Editing a minibinder against an Andersenbacteria alpha/beta hydrolase

Target, an alpha/beta hydrolase (possibly one domain) from Candidatus Andersenbacteria: MKLFIALDTNEYNLEKGVTPINLTWKHNGIKDWCSNAKFTRNDIVMGHSIGAAIALIVAEKNPPKELHLYSPSPIFTETVNLPGKNFLRLIGKKRRKEILPIPSVTCSVTVYVGELEHPAMKKTAEIIARKLHAKLVVISGKNHKNILEEIA

Starting minibinder, 67 residues: PSEEEKKELAEEIRILQKEFDAVFEIFDELDEKNDGSDELEKVLKLLHKINESIWDVDWALQKLKAQ

Modelled complex:
């Protein structure tokens, strides 16, 4: 199946045949989000922002067929300080304690980031791609919000 | 002209940061209660929007400094 993981998936224009996995803000830690993101080796998994980071965490133990990470959020120990102190505050005290290093995965991974995104987001994508030995795709003319206009 | 634009953008960041800090105090109190209300989610979404505005203005300022 083709799966798409994000916060508020209703705000996305998904192509036919793509099944949303909706994450919610309400009382959810990183572990709670991970428990809601279920997929198998036969799935093609796409994630945006926090959904990309959650998909990557889950993929360590449950690798999909393919993993596509769009503008992954900097919620790993290697990246969490890149956006500055406001991001650390937004994560909240509970979630900060749940932050882990970028995991190793055995599946195919491609990382995407918009050319017009903030440097912290582009650096996050670079670090994740380097750590995973994954292809990094910089999408010309796209920012954080419109990066998905051209994906399936 | 570009020095004046830099000052204007820096001032906007400062104002937005003050707004972020004020809304964050509300979030911190709601998160401590942990009562499952929709207010926590609304305040968090507002914090994200303010922070995105700070990022956008900061990026514009950095581009001006690099010229």
């Amino acid at each position: 199946m083709k799966l798409f993981i994000a916060l508020d998936t209703n705000e996305y224009n998904l192509e036919k045949g793509v099944t949303p996995i909706n994450l919610t803000w309400k009382h959810n830690g990183i572990k709670d989000w991970c428990s809601n993101a279920k997929f198998t080796r036969n799935d093609i998994v796409m994630g945006h922002s926090i959904g990309a980071a959650i998909a990557l965490i889950v993929a360590e133990k449950n690798p999909p067929k393919e993993l596509h990470l769009y503008s992954p959020s900097p919620i790993f120990t290697e990246t969490v300080n890149l956006p500055g102190k406001n991001f650390l505050r937004l994560i909240g005290k509970k979630r900060r304690k749940e932050i882990l290093p970028i995991p190793s995965v055995t599946c195919s991974v491609t990382v995407y980031v918009g050319e017009l995104e903030h440097p912290a987001m582009k650096k996050t994508a670079e670090i994740i791609a380097r750590k995973l030995h994954a292809k990094l795709v910089v999408i010309s003319g796209k920012n954080h919000k419109n990066i998905l206009e051209e994906i399936a | 002209p570009s020095e004046e634009e830099k000052k204007e953008l820096a001032e906007e960041i400062r104002i937005l940061q003050k707004e972020f800090d004020a809304v964050f105090e509300i979030f911190d109190e709601l998160d401590e209660k942990n009562d499952g209300s929709d207010e926590l989610e609304k305040v968090l979404k507002l914090l994200h929007k303010i922070n995105e505005s700070i990022w956008d203005v900061d990026w514009a300022l950095q581009k001006l400094k690099a010229q």

The site combined an exposed loop around target W25 and K26, a helical stretch bearing N86, R89 and L90, and a patch around H118 and P119. The binder met it with two helices joined by a loop. All structures and binding changes here were computed, and none was measured experimentally.

Step 1. The edits were Q to H at position 17 and N to L at position 34. Q17, in helix 1, hydrogen-bonded to target N86; N34, in the loop, had no consistent partner. Predicted binding was reduced, and the starting design remained the running best. The variant could not be placed reliably, leaving the cause unclear.

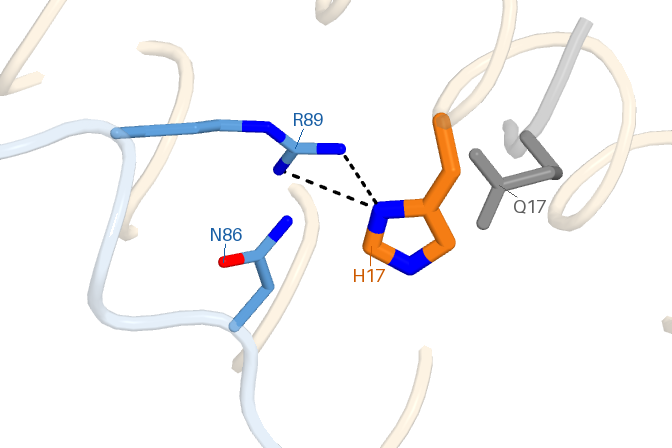
Q to H at position 17 near target N86 and R89, with the old side chain gray, the new one orange and target residues blue. The close-ups each come from a single predicted structure, whose polar contacts are dashed; the text follows the consensus of the predictions, so the two can differ.

Step 2. F to E at position 24 came with G to N at position 36 and N to V at position 51. F24 lay against target R89, G36 grazed K26, and N51, in helix 2, hydrogen-bonded to N86 and touched L90. The result was a predicted loss, with no dependable pose. Valine's inability to make that hydrogen bond may have contributed.

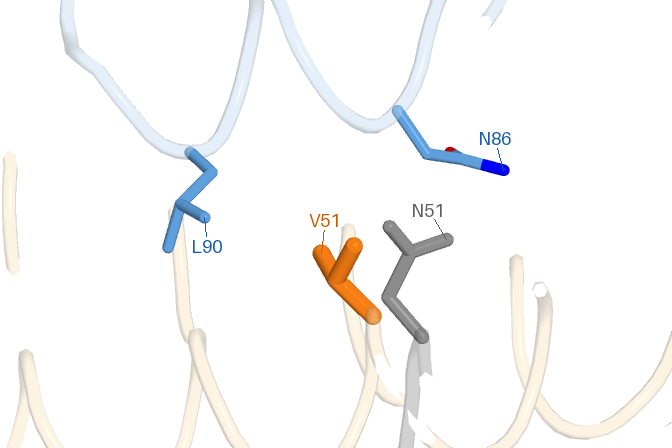
N to V at position 51, with target N86 and L90.

Step 3. F to E at position 24 was paired with L to A at position 44, where leucine rested on target W25. The modelled interface improved, and this became the running best. E24 still lay against target R89 and formed salt bridges with R89 and R96, while A44 stayed on W25. Binder F27 newly reached target N28, L90 and G92. Charge pairing and a closer fit around the tryptophan were both plausible explanations.

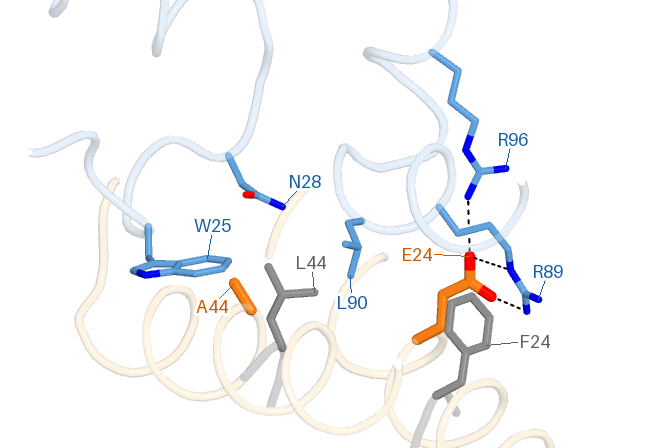
F to E at position 24 and L to A at position 44, with target W25, R89 and R96.

Step 4. The edits were N to G at position 34 and H to R at position 48. N34 now hydrogen-bonded to target R95, and H48 sat against W25 and L90. The pair was predicted to destabilize the complex. G34 had no lasting contact, and R48 only brushed target L7 and L90. A flat ring may have suited this largely nonpolar spot better than a long, charged chain.

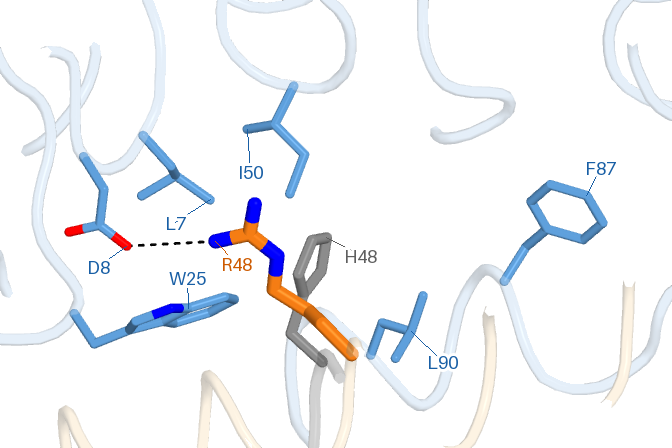
H to R at position 48, with target L7, W25 and L90.

Step 5. S to E at position 37, L to H at position 47 and Q to E at position 62 were tried together. S37 skimmed target K26, L47 leaned on L90, and Q62 grazed H118 and P119. Predicted binding was reduced. E37 settled against target K26 and E62 lost touch. H47 still met target L90, but binder F27 no longer did; added polarity beside that leucine may have been unfavorable.

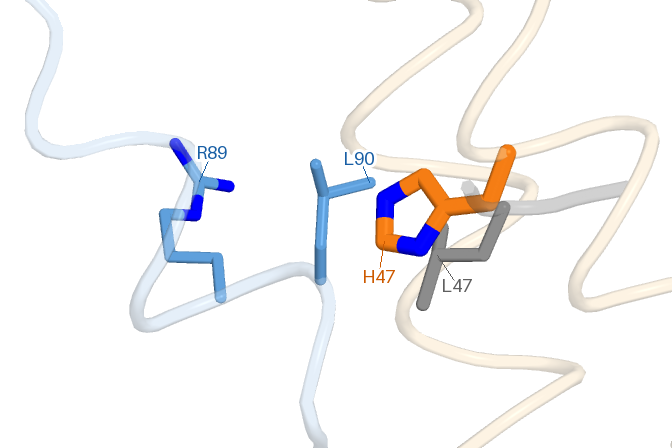
L to H at position 47, with target R89 and L90.

Step 6. N to G at position 34 again removed the side chain bonded to target R95, this time with E to Q at position 41, where glutamate lay against W25 and K26. The modelled interface deteriorated. Both new residues made only glancing contacts, and binder D38 lost its salt bridge to target K26, suggesting a looser hold on that loop.

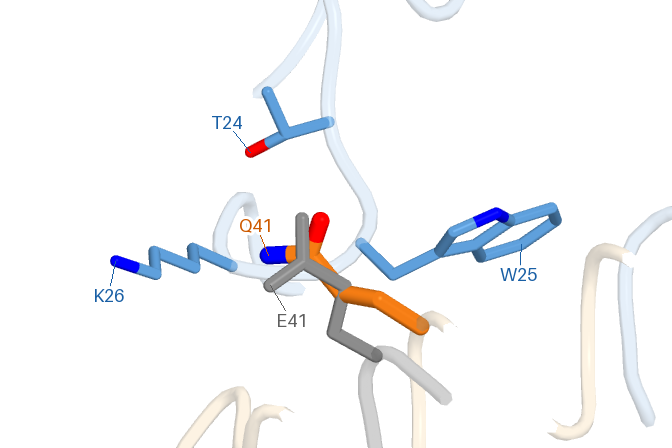
E to Q at position 41, with target T24, W25 and K26.

Step 7. The edits were D to A at position 28 and W to V at position 55. D28 touched target K93, while W55 spread over P74, P83, F87, H118, A120 and M121. A predicted gain made this the running best. A28 had no regular partner and V55 kept only target H118, but binder N34 and E41 gained hydrogen bonds to target N28 and the W25 backbone, respectively. Shedding bulk perhaps let the binder seat better on that loop.

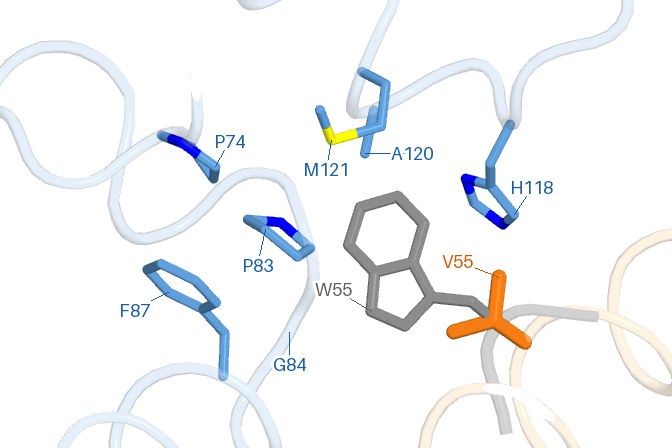
W to V at position 55, with target P83, F87, H118 and M121.

Step 8. D to P at position 38 accompanied H to R at position 48. D38 formed a salt bridge with target K26, and H48 contacted W25 and L90. Predicted binding fell. P38 made no stable contact, and R48 turned to target L7 and D8, pairing with D8 as binder K45 lost it. The arginine apparently gave up ring packing for a salt bridge the binder already had.

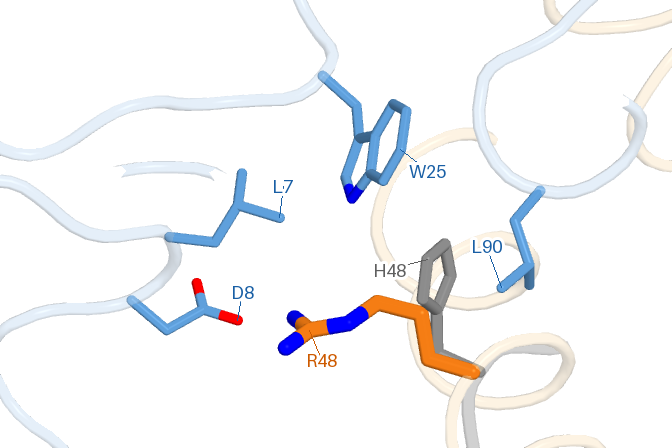
H to R at position 48, with target L7, D8, W25 and L90.

Step 9. The edits were F to I at position 27, N to H at position 34 and E to T at position 41. F27 touched target W25 and G92, N34 hydrogen-bonded to N28 and the K26 backbone, and E41 to the W25 backbone. A large predicted loss followed, with no trustworthy placement. Disturbing several holds on one target loop may have been too much.

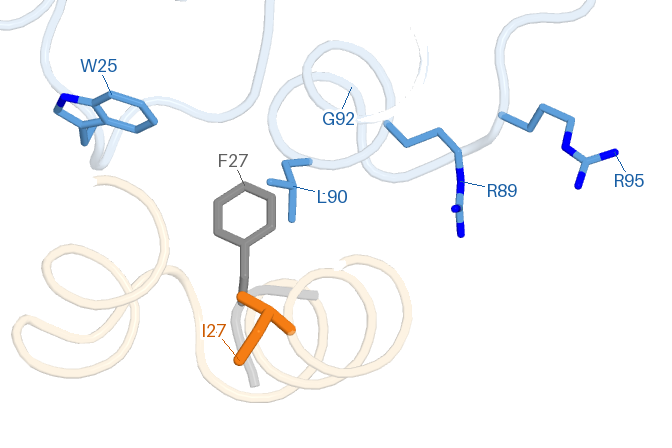
F to I at position 27, with target W25, L90 and G92.

Step 10. E to Q at position 41 was combined with H to R at position 48. Both old residues touched target W25, and H48 also met L90. These edits were predicted to destabilize the complex. Q41 lacked the backbone hydrogen bond, and R48 again took target D8 from binder K45, which shifted to target E11. Weaker packing around W25 was a likely cause.

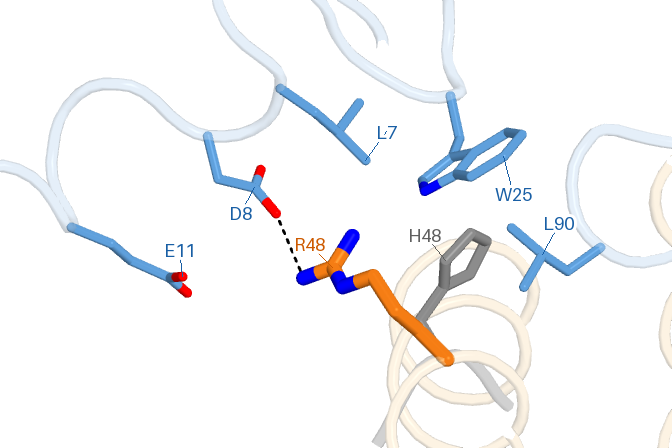
H to R at position 48, with target D8, E11, W25 and L90.

Step 11. F to L at position 27 and E to Y at position 41 replaced the ring touching target W25 and G92 and the side chain bonded to the W25 backbone. The modelled interface deteriorated sharply. L27 only skimmed target L90. Y41 lay on W25 and hydrogen-bonded to target D8, which seemingly could not make up for the missing phenyl ring and backbone bond.

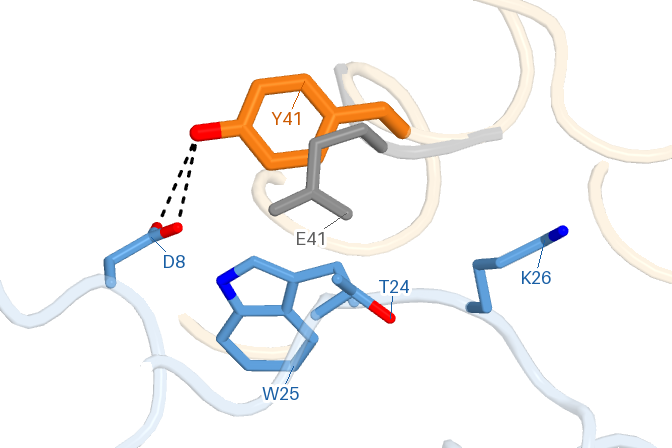
E to Y at position 41, with target D8, W25 and K26.

Step 12. The edits were Q to N at position 17 and D to I at position 38, whose old residues bonded to target N86 and K26, respectively. Predicted binding was greatly reduced, and the pose was uncertain. Asparagine may have been too short to reach, and isoleucine could not form a salt bridge.

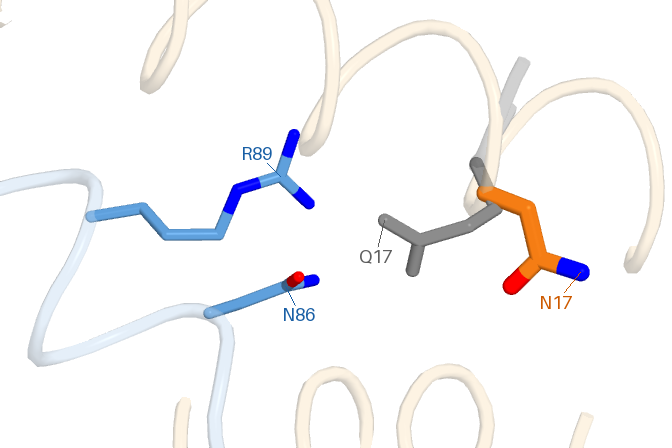
Q to N at position 17, overlaid on the earlier design's pose, with target N86 and R89.

Step 13. A to D at position 28 came with L to E at position 40 and W to L at position 59. A28 had no regular partner, L40 grazed target W25, and W59 lay on P119 and hydrogen-bonded to the L116 backbone. The predicted loss was large. D28 engaged target K93 and R96, E40 brushed W25 and R95, and L59 touched only H118. Losing the indole's bond and its packing on proline may have outweighed the new polar contacts.

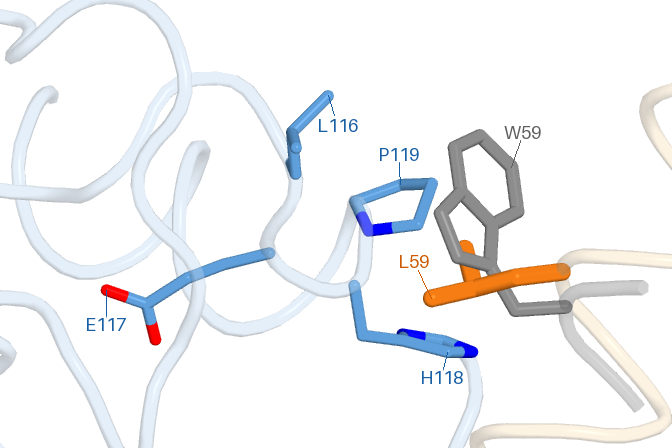
W to L at position 59, with target L116, H118 and P119.

Step 14. The edits were E to Q at position 41, V to M at position 55 and Q to M at position 62. E41 bonded to the backbone of target W25, V55 touched H118, and Q62 grazed H118 and P119. Predicted binding improved, giving a new running best. The replacements largely kept those contacts. Elsewhere, binder F27 reached target I91, and binder D31 and K45 gained salt bridges to target K94 and E11, respectively. This suggested a subtle repositioning, attributable to no single edit.

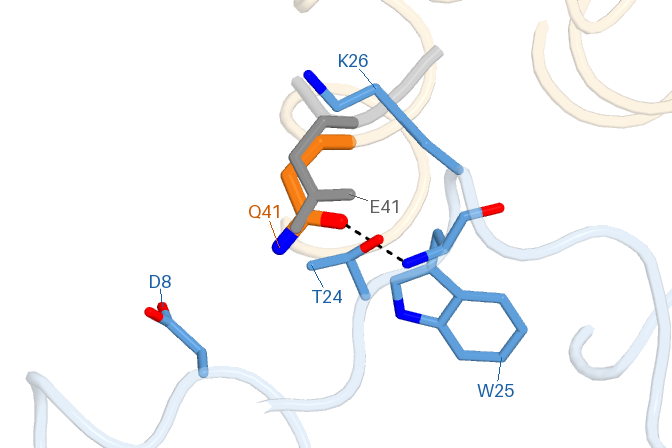
E to Q at position 41, with target T24, W25 and K26.

Step 15. A to D at position 28, where alanine had no consistent contact, joined H to R at position 48, where histidine met target W25 and L90. The pair was predicted to destabilize the complex strongly. D28 touched target K93, R48 again displaced binder K45 from target D8, and binder D38 lost target K26. Both edits had appeared in earlier predicted losses, so either could have contributed.

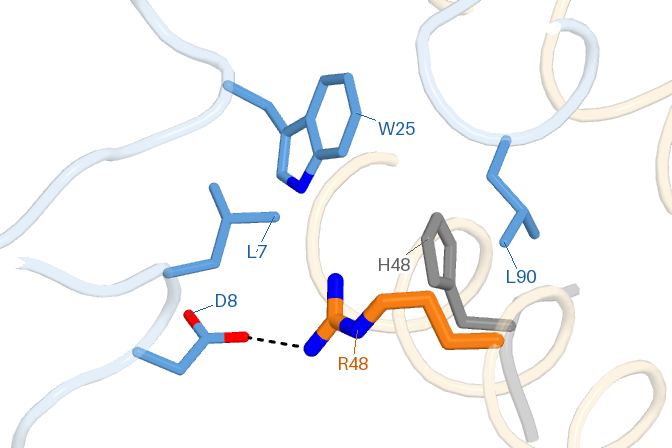
H to R at position 48, with target D8, W25 and L90.

Step 16. The edits were L to F at position 40 and Q to I at position 41. L40 rested on target W25, and Q41 bonded to its backbone. The modelled interface deteriorated. F40 stayed on W25, but I41 lay against target K26 without a hydrogen bond, and binder F27 lost target W25 and I91. The larger ring may have crowded F27.

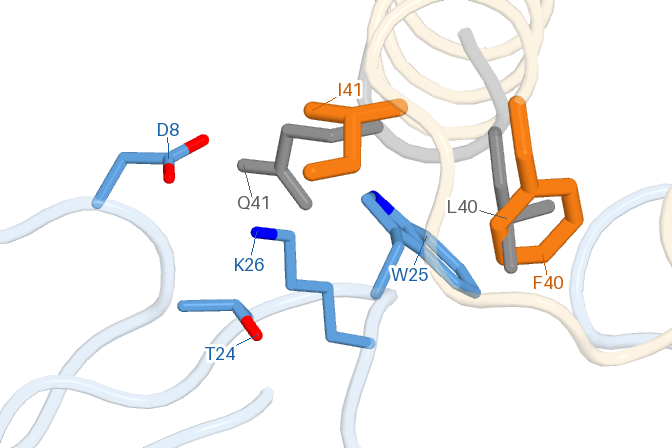
L to F at position 40 and Q to I at position 41, with target W25 and K26.

The overall best came from step 14 and carried E24, A28, Q41, A44, M55 and M62 from steps 3, 7 and 14. Its modelled interface was confident and far better than the starting one.

Final sequence: PSEEEKKELAEEIRILQKEFDAVEEIFAELDEKNDGSDELQKVAKLLHKINESIMDVDWALMKLKAQ

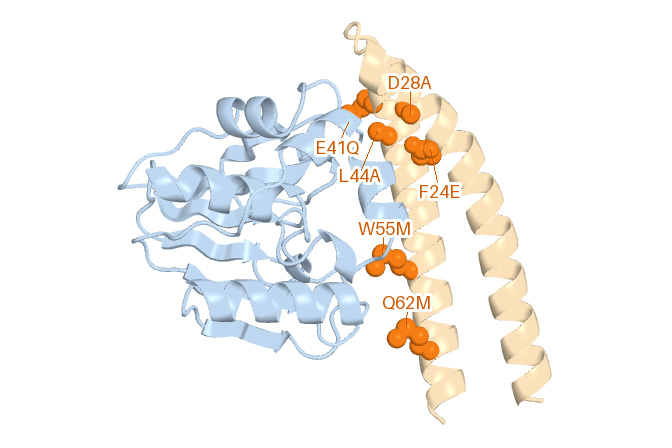
The final complex, with the target pale blue, the binder pale orange and side chains that differ from the start as orange spheres.

The predictions favored surrounding target W25 and L90 with rings and nonpolar side chains: binder F27 and H48 touching both, L40 and a small A44 on W25, and F20 and L47 on L90. Around these, they favored acidic binder residues facing basic target ones (D21 and E24 at R89, D31 at K94 and R95, D38 at K26), and binder K45 facing target D8 and E11. Hydrogen bonds came from binder Q17 to target N86, and from binder N34 and Q41 to the backbone of the target's W25 loop. Near target H118 and P119, the favored designs kept binder W59 and had a smaller nonpolar residue than tryptophan at position 55.

The predictions disfavored designs with arginine at 48, an aliphatic residue at 27, aspartate restored at 28, or replacements of Q17, N34 or D38. Edits always came in groups, so each preference remained an inference.